# Replacements in an antibody Fv against a FAS1-like dehydratase domain

The target is a FAS1-like dehydratase domain-containing protein from Pseudomonadota: MIDKKFIGYEVPPTLWDVEKGRIRFFAEVIGSADPIYLDEASAKAAGYRNVVAPPTFIFGAESDSGVLMKLLDTLRIDLREVLHGEQRFDYHAPVCAGDTLRFQTRVADIYDKKDGALEFVVNDTKVTNQLGEHVADLHSVIVVRHA

The starting antibody Fv is: VH: EVQLVESGGGLVQPGGSLRLSCAASGFTGNIGVMNWVRQAPGKGLEWVGEIELLFMDSTTHYAESVKGRFTISRDDSKNSLYLQMNSLKTEDTAVYYCARLSLLSPGHFGPEEYAMPWGQGTTVTVSS VL: DIVMTQTPLSLSVTPGQPASISCKSSQSLVDKSGVNELNWVLQKPGQSPQRLIYEASNRDSGVPDRFSGSGSGTDFTLKISRVEAEDVGVYYCMQTDTPLTFGQGTKLEIK

Computed backbone of the complex, before any changes:
């Protein structure tokens, strides 16, 4: 059983720089040709600071941060038993090339189902930018299956 | 809104087979348990089996009375579940329901994630 | 297997009067997080079952506040403060700590 004292635990914040080349690559992967993702002049004409990242772009940043592995280590969870669970997010402001994002993750809840055969770690992540704007909230669940 | 629709019921002789379907629409999560529950005429509710849907993984469990004869499977391309019923007995005569049970904690996701929708049921009659 | 025992199995109630249904489980339904994995389900005549109460005491969305659940461990109660004609049907307790198990059902009728 995961120790419930970790409800409310805050993972040390991670900073992540948004690079234009990474936005371009991501836009190509998802098959988008919208000029605001590719061309700085087009994005600025639409009112943005720079080339805009498509909405799901920030999941890649979270994955690169190592937050999952740090959580598993802190909570003493065996990686072999982990099913990486569902994520949901709410956007509040655009992500643009040249932004620096700050990811602050907190363990919101820890619970079990199926008489302890399944354990769940609910995580809330607040994302802010270099201007102090609240960019997004990410909600995720880590599922641990014990046999 | 999540909706479940069962189909495939009918009249079959003892020893025969039927395949029931449970088509889901409006489903927004990939964590939950899909159950088959039956109700014989004039009787209470009886659990038949389940499929645990945990992201890409699934695990099935069955009531002892149907183990070895019934099999639950999934078809993600059609957002459907199946109950394959073989070696049917007169005791298997019932209305068969599918129902979704959430594994998500209240308060962290919307109320639709905690709902327990049931289908309308499909009738299986096993008679000679 | 967990055995769920309901009492009474049949209940005839004058409209506007309270009703109470008991459910006892053969073992504790408290999970490792301290949550009671006990639910109440209503099947109205000619309809599919519908859940009314989850985790012993929480009403599902759209369930009138005249329905309340209580209890812990092995003993649980569903109360209807003022029975209305639309409340007729069969009430089941249902545990979710292991694969689903149902009580025998309690038939509620209007006197």
């Amino acid at each position: 059983m995961i120790d419930k004292k970790f409800i409310g635990y805050e993972v040390p914040p991670t900073l992540w720089d948004v690079e234009k080349g990474r936005i371009r690559f991501f836009a190509e992967v998802i098959g988008s040709a919208d000029p605001i993702y590719l061309d700085e002049a087009s994005a600025k004409a639409a009112g943005y600071r720079n080339v805009v990242a498509p909405p799901t772009f920030i999941f890649g940043a979270e994955s690169d941060s190592g937050v999952l592995m740090k959580l598993l280590d802190t909570l003493r969870i065996d990686l072999r038993e982990v099913l990486h669970g569902e994520q949901r997010f709410d956007y509040h402001a655009p992500v643009c090339a040249g932004d620096t994002l700050r990811f602050q993750t907190r363990v919101a809840d820890i619970y079990d189902k199926k008489d302890g055969a399944l354990e769940f770690v609910v995580n809330d992540t607040k994302v802010t930018n270099q201007l102090g704007e609240h960019v997004a909230d990410l909600h995720s669940v880590i599922v641990v299956r014990h046999a | 809104e999540v909706q479940l629709v069962e189909s495939g019921g009918g009249l079959v002789q003892p020893g025969g087979s039927l395949r029931l379907s449970c088509a889901a629409s409006g489903f927004t999560g990939n964590i939950g348990v899909m159950n088959w529950v039956r109700q014989a005429p004039g009787k209470g509710l009886e659990w038949v089996g389940e499929i645990e849907l945990l992201f890409m993984d699934s695990t099935t469990h069955y009531a002892e009375s149907v183990k070895g004869r019934f099999t639950i499977s999934r078809d993600d391309s059609k957002n459907s579940l199946y109950l394959q019923m073989n070696s049917l007995k007169t005791e298997d005569t019932a209305v068969y329901y599918c129902a979704r049970l959430s594994l998500l904690s209240p308060g962290h996701f919307g109320p639709e994630e905690y709902a327990m929708p049931w289908g309308q049921g499909t009738t299986v009659t096993v008679s000679s | 297997d967990i055995v769920m025992t309901q009492t009474p199995l049949s209940l005839s109630v004058t409209p506007g009067q309270p009703a109470s249904i008991s459910c006892k489980s053969s073992q504790s339904l408290v999970d490792k997080s301290g949550v009671n994995e006990l639910n109440w389900v209503l099947q109205k005549p000619g309809q599919s079952p519908q859940r009314l109460i989850y985790e012993a005491s929480n009403r599902d969305s759209g369930v009138p506040d005249r329905f309340s659940g209580s209890g812990s461990g092995t003993d649980f109660t569903l109360k209807i403060s003022r029975v209305e004609a639309e409340d007729v049907g069969v009430y089941y307790c249902m545990q979710t700590d292991t694969p689903l198990t149902f009580g025998q059902g309690t038939k509620l009728e209007i006197k």

Binder residues carry H: (heavy) or L: (light), and target residues have no prefix. Numbering runs sequentially along each chain and follows no antibody scheme. All structures and outcomes here come from computation, not experiment.

The site is mostly strands, with hydrophobic L83, L118, F120, V122, V141 and V143 among charged residues, plus the loop from K114 to G116. Each design is compared with the baseline, the best sequence so far, and its replacements are carried forward only if it improves on that baseline.

## H:G29S + H:S105P

H:G29 in CDR-H1 grazes E86, while H:S105 in CDR-H3 hydrogen-bonds to D109 and Y111. The pair leaves predicted affinity as is. Proline loses both bonds but rests against Y111 and V122, so packing may compensate.

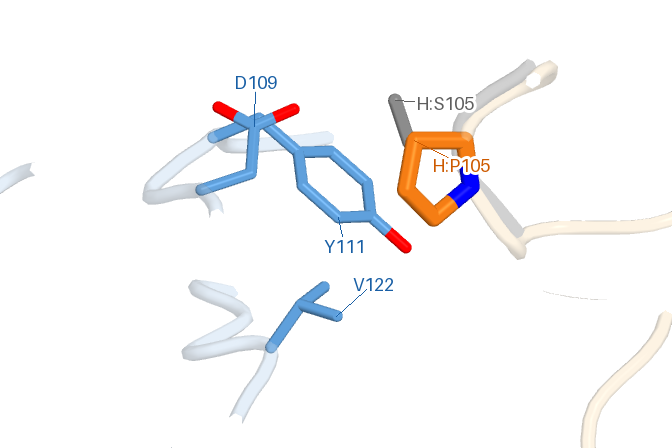
H:S105P near D109, Y111 and V122, with the old side chain gray, the new one orange and target residues blue. Only one of the repeated predictions is pictured each time, with dashes for its possible hydrogen bonds; the description keeps to bonds found in a majority of the models.

## H:F109K

H:F109 in CDR-H3 lies against R88 and V141. Compared with the baseline, lysine is predicted to preserve affinity. It finds no stable partner, and the H:E113 salt bridge to R88 disappears, suggesting that these contacts are dispensable.

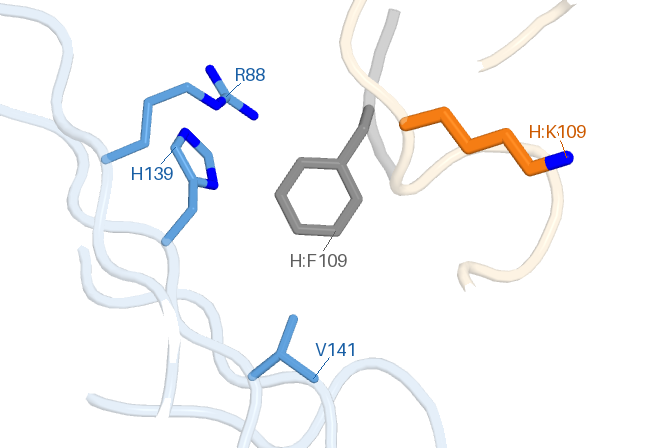
H:F109K near R88, H139 and V141.

## H:I31T + H:E113Q

H:I31 in CDR-H1 brushes E86, F120 and V143, and H:E113 in CDR-H3 pairs with R88. Once both are replaced, the modelled interaction is about as strong as before. Threonine hydrogen-bonds to E86, perhaps offsetting the lost salt bridge.

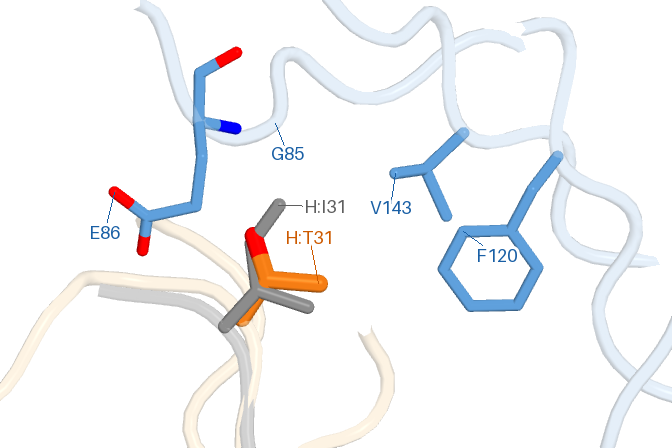
H:I31T near G85, E86, F120 and V143.

## H:E50R + H:L103W

H:E50 in CDR-H2 forms a salt bridge with K114. H:L103 in CDR-H3 sits against K113 and F120, its backbone bonded to Y111. Applied to the baseline, the pair strongly disfavors predicted binding.

No reliable binding geometry emerges, so the new contacts are unknown. Arginine may repel K114 and tryptophan may be too bulky, but their effects cannot be separated.

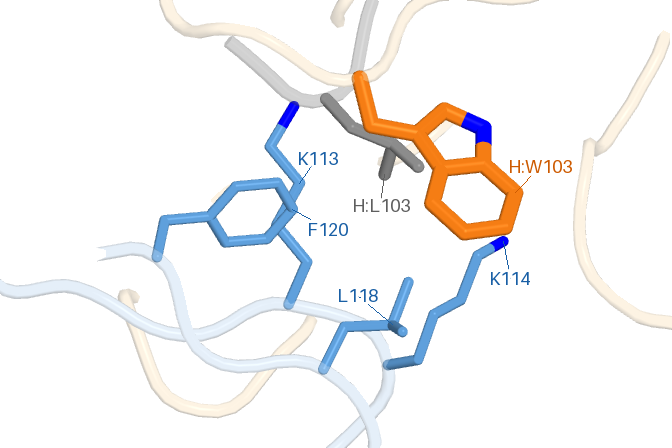
H:L103W near K113, K114, L118 and F120.

## H:F109W

This design enlarges the ring that meets R88 and V141. Predicted affinity stays about the same. Tryptophan keeps only the R88 contact, and H:E113 loses its salt bridge, so extra ring area seems to offer little.

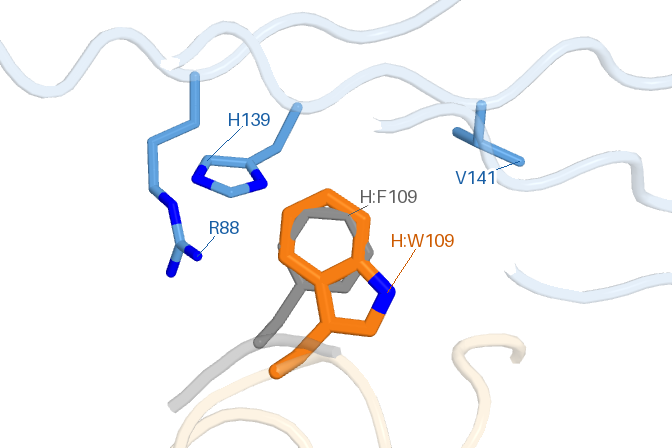
H:F109W near R88, H139 and V141.

## H:E52W + L:E55W

H:E52 in CDR-H2 forms a salt bridge with K114, while L:E55 in CDR-L2 scarcely reaches K113. The tryptophans are predicted to preserve affinity. H:W52 covers K114, L118 and R145, plausibly trading charge pairing for packing, and L:W55 stays peripheral.

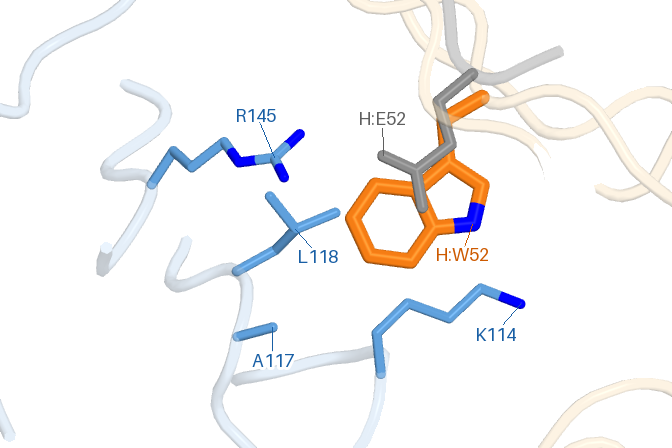
H:E52W near K114, A117, L118 and R145.

## H:F55N + H:D57Y

In CDR-H2, H:F55 skims H84, and H:D57 skims L83 and R145. With these replacements, computed binding strength holds steady. Asparagine hydrogen-bonds to the H84 backbone and tyrosine leans on L83, but the added contacts bring no evident benefit.

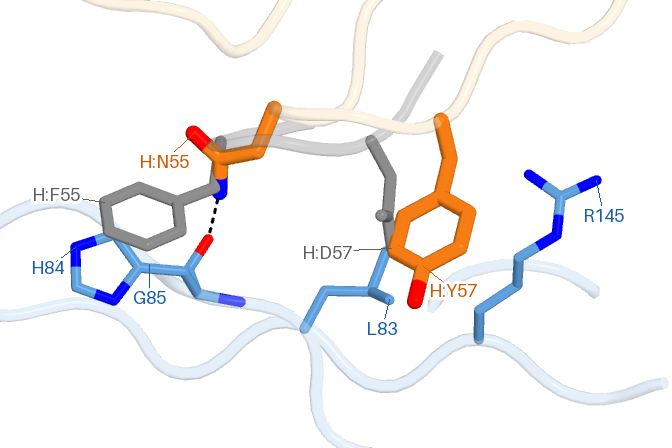
H:F55N + H:D57Y near L83, H84, G85 and R145.

## H:G29S + H:F55G

H:G29 and H:F55 make only glancing contact with E86 and H84, respectively. Replacing both favors predicted binding, and this design becomes the baseline.

Serine hydrogen-bonds to E86, H:I31 meets H84, and H:E52 gains a salt bridge to R145. Glycine may let CDR-H2 settle differently. H:G29S brings no gain alongside H:S105P, however, and neither replacement is tested alone, so the credit belongs to the pair.

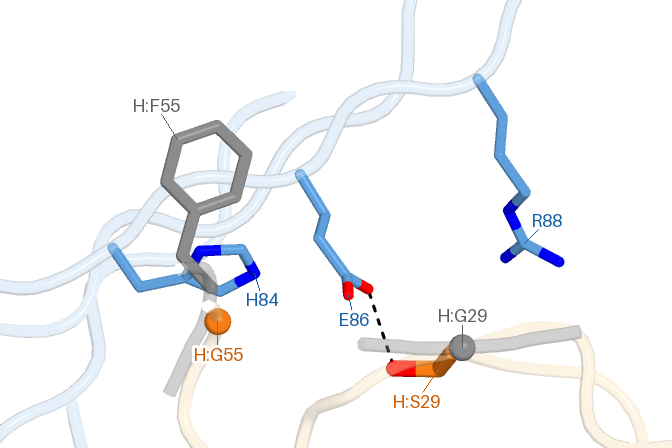
H:G29S + H:F55G near H84, E86 and R88.

## H:L54Y + H:D57E

H:L54 in CDR-H2 nestles against L83 and L118, while H:D57 now contacts L83 and pairs with R145. This design weakens predicted affinity. The packing persists, but R145 loses its salt bridges to heavy positions 52 and 57. That double loss may explain the decline.

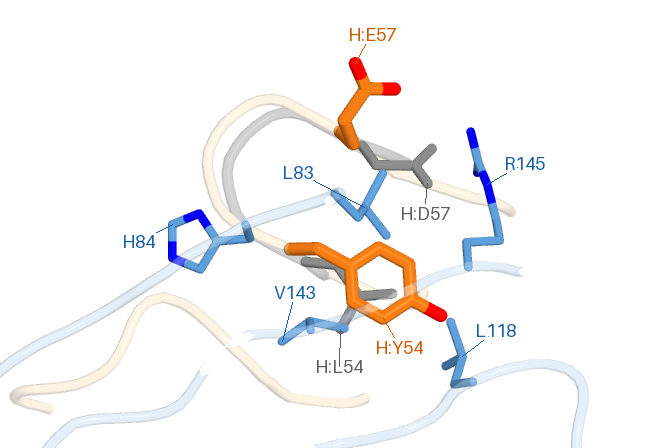
H:L54Y + H:D57E near L83, L118 and R145.

## H:V33W + H:E52W

H:V33 in CDR-H1 lightly touches K114, and H:E52 pairs with K114 and R145. The design is predicted to match the baseline's affinity. Both tryptophans lie against K114, and H:W52 also reaches A117 and L118. Added packing again seems to substitute for salt bridges.

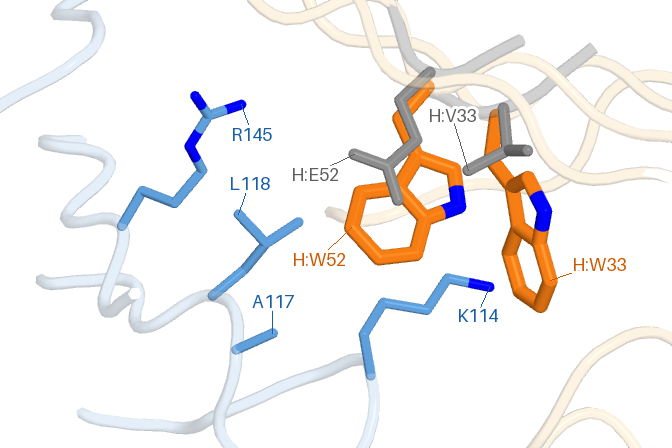
H:V33W + H:E52W near K114, A117, L118 and R145.

## H:L54I + H:F109L

H:L54 contacts L83 and L118, while H:F109 contacts R88, H139 and V141. Once these replacements are introduced, the modelled interaction keeps its strength. Isoleucine adds V143 and leucine largely withdraws from the target, so gains and losses may cancel.

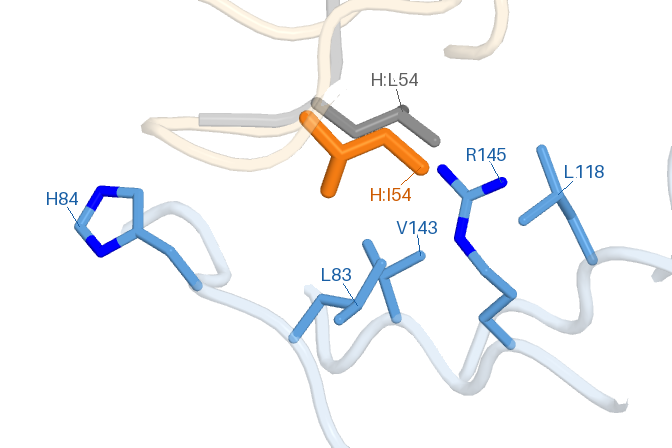
H:L54I near L83, L118 and V143.

## L:D97L

L:D97 in CDR-L3 sits close to another negative charge, D115. Applied to the baseline, leucine favors predicted binding and is carried forward.

It rests against D115, and L:D31 gains contact with D112. This lone replacement earns the credit, probably because it removes repulsion while supplying a neutral surface.

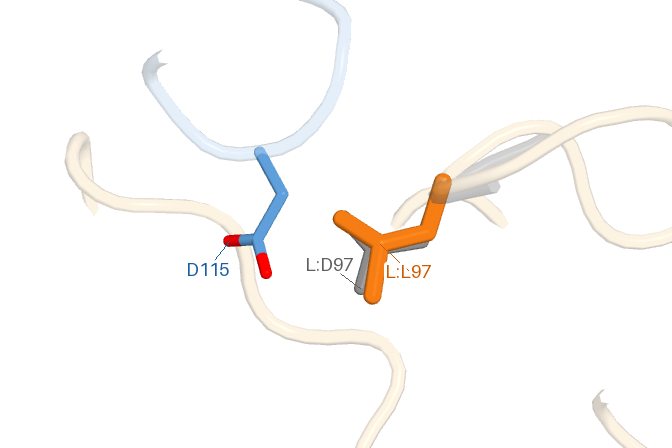
L:D97L near D115.

## H:T28K

H:T28 in CDR-H1 just reaches R88. Lysine leaves predicted affinity as is. It only brushes E86 and R88, probably too loosely for its charge to matter.

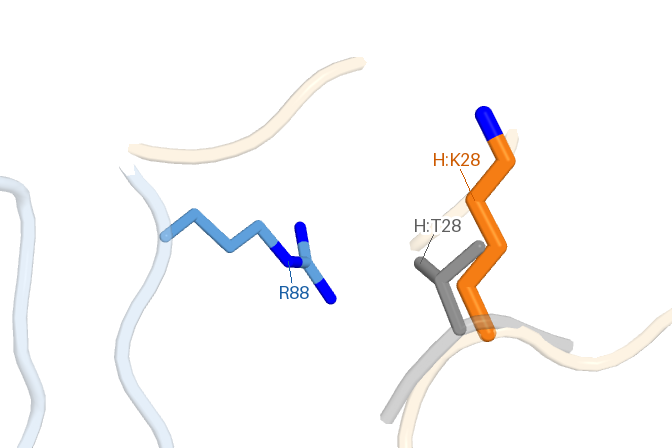
H:T28K near R88.

## H:L103V + L:L97F

H:L103 contacts Y111, K113 and F120, while L:L97 meets D115. Compared with the baseline, the pair is predicted to reduce affinity.

Valine keeps F120 and the backbone bond to Y111 but loses K113, and H:I31 and H:E52 also lose packing. Phenylalanine still meets D115. Valine's shorter reach is a plausible cause, though the larger light-chain residue may contribute.

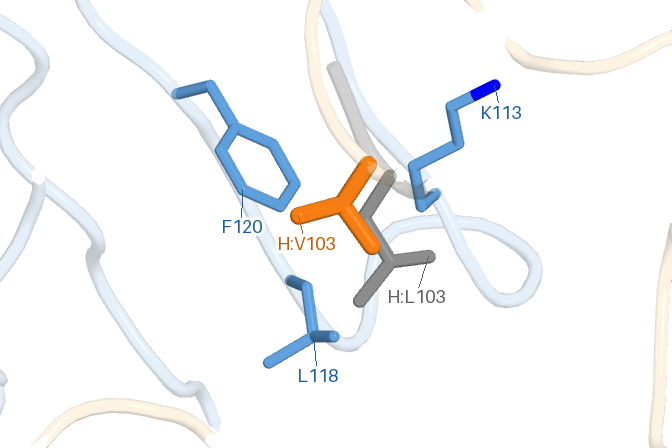
H:L103V near K113, L118 and F120.

## H:G107K + L:D31T

H:G107 in CDR-H3 has no lasting target contact, and L:D31 in CDR-L1 presses against the like-charged D112. Once both are replaced, the modelled interaction strengthens, giving a new baseline.

Lysine grazes D109, threonine grazes D112, and L:S33 gains contact with Y111. Neither new side chain makes a firm contact, so a better charge match with this acidic stretch is a likely explanation. Their separate shares are unknown.

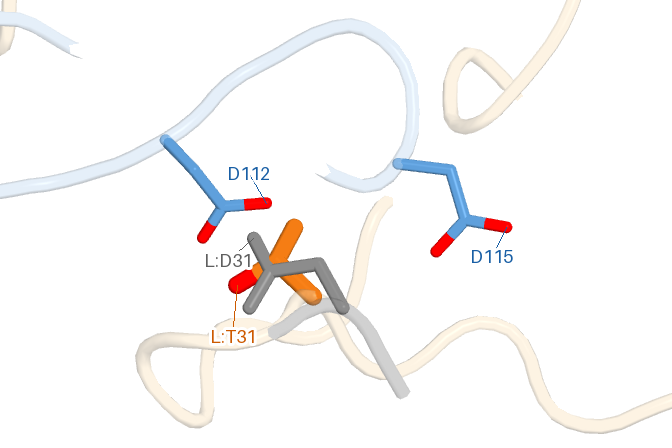
L:D31T near D112 and D115.

## H:L54F + H:D57S

H:L54 touches L83 and L118, and H:D57 touches L83 and pairs with R145. The replacements are predicted to be binding-neutral. Phenylalanine adds H84 and V143, perhaps making up for the salt bridge that serine gives up. An aromatic ring here therefore cannot by itself explain the H:L54Y + H:D57E result.

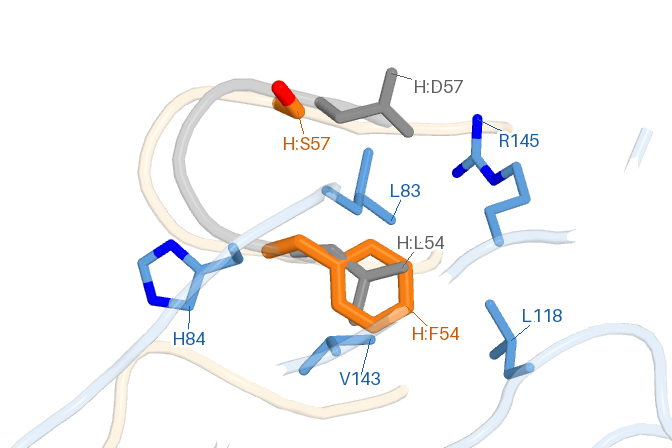
H:L54F + H:D57S near L83, H84, L118, V143 and R145.

## The resulting design

The best design carries H:G29S + H:F55G + H:G107K + L:D31T + L:D97L: VH: EVQLVESGGGLVQPGGSLRLSCAASGFTSNIGVMNWVRQAPGKGLEWVGEIELLGMDSTTHYAESVKGRFTISRDDSKNSLYLQMNSLKTEDTAVYYCARLSLLSPKHFGPEEYAMPWGQGTTVTVSS VL: DIVMTQTPLSLSVTPGQPASISCKSSQSLVTKSGVNELNWVLQKPGQSPQRLIYEASNRDSGVPDRFSGSGSGTDFTLKISRVEAEDVGVYYCMQTLTPLTFGQGTKLEIK

Its predicted binding is far better than that of the start, and its modelled interface is moderately confident.

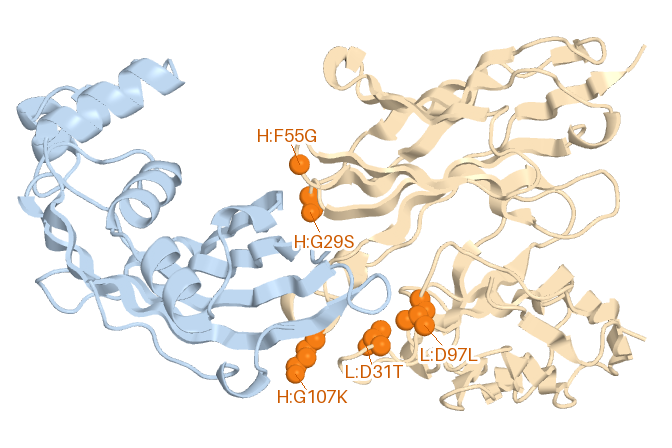
The whole final complex, with the target pale blue, the binder pale orange and side chains that differ from the start as orange spheres.

## What this target wants

The predictions favor removing acidic side chains that face the target's acidic stretch of D109, D112 and D115. Leucine at L:97 is the clearest case. Threonine at L:31 with lysine at H:107 is favored as a pair, as is serine at H:29, bonded to E86, with glycine at H:55.

Opposite the basic residues, the favored model keeps its acids: L:E37 at K113, H:E50 and H:E52 at K114, and H:E52 and H:D57 at R145. H:L103 and H:S105 hold Y111 through backbone bonds, H:H108 bonds to D109, and L:K32 and L:S33 engage D112. A hydrophobic residue at H:54 covers L83 and L118, with leucine, isoleucine and phenylalanine all accommodated in the combinations tried. H:28 and H:109 appear permissive, and H:52 can take tryptophan.

The predictions argue most strongly against arginine at H:50 combined with tryptophan at H:103. They also disfavor H:L103V + L:L97F and H:L54Y + H:D57E. The cautious reading is to keep leucine at H:103, keep an acid facing K114, and avoid giving up the R145 salt bridges without new packing in return.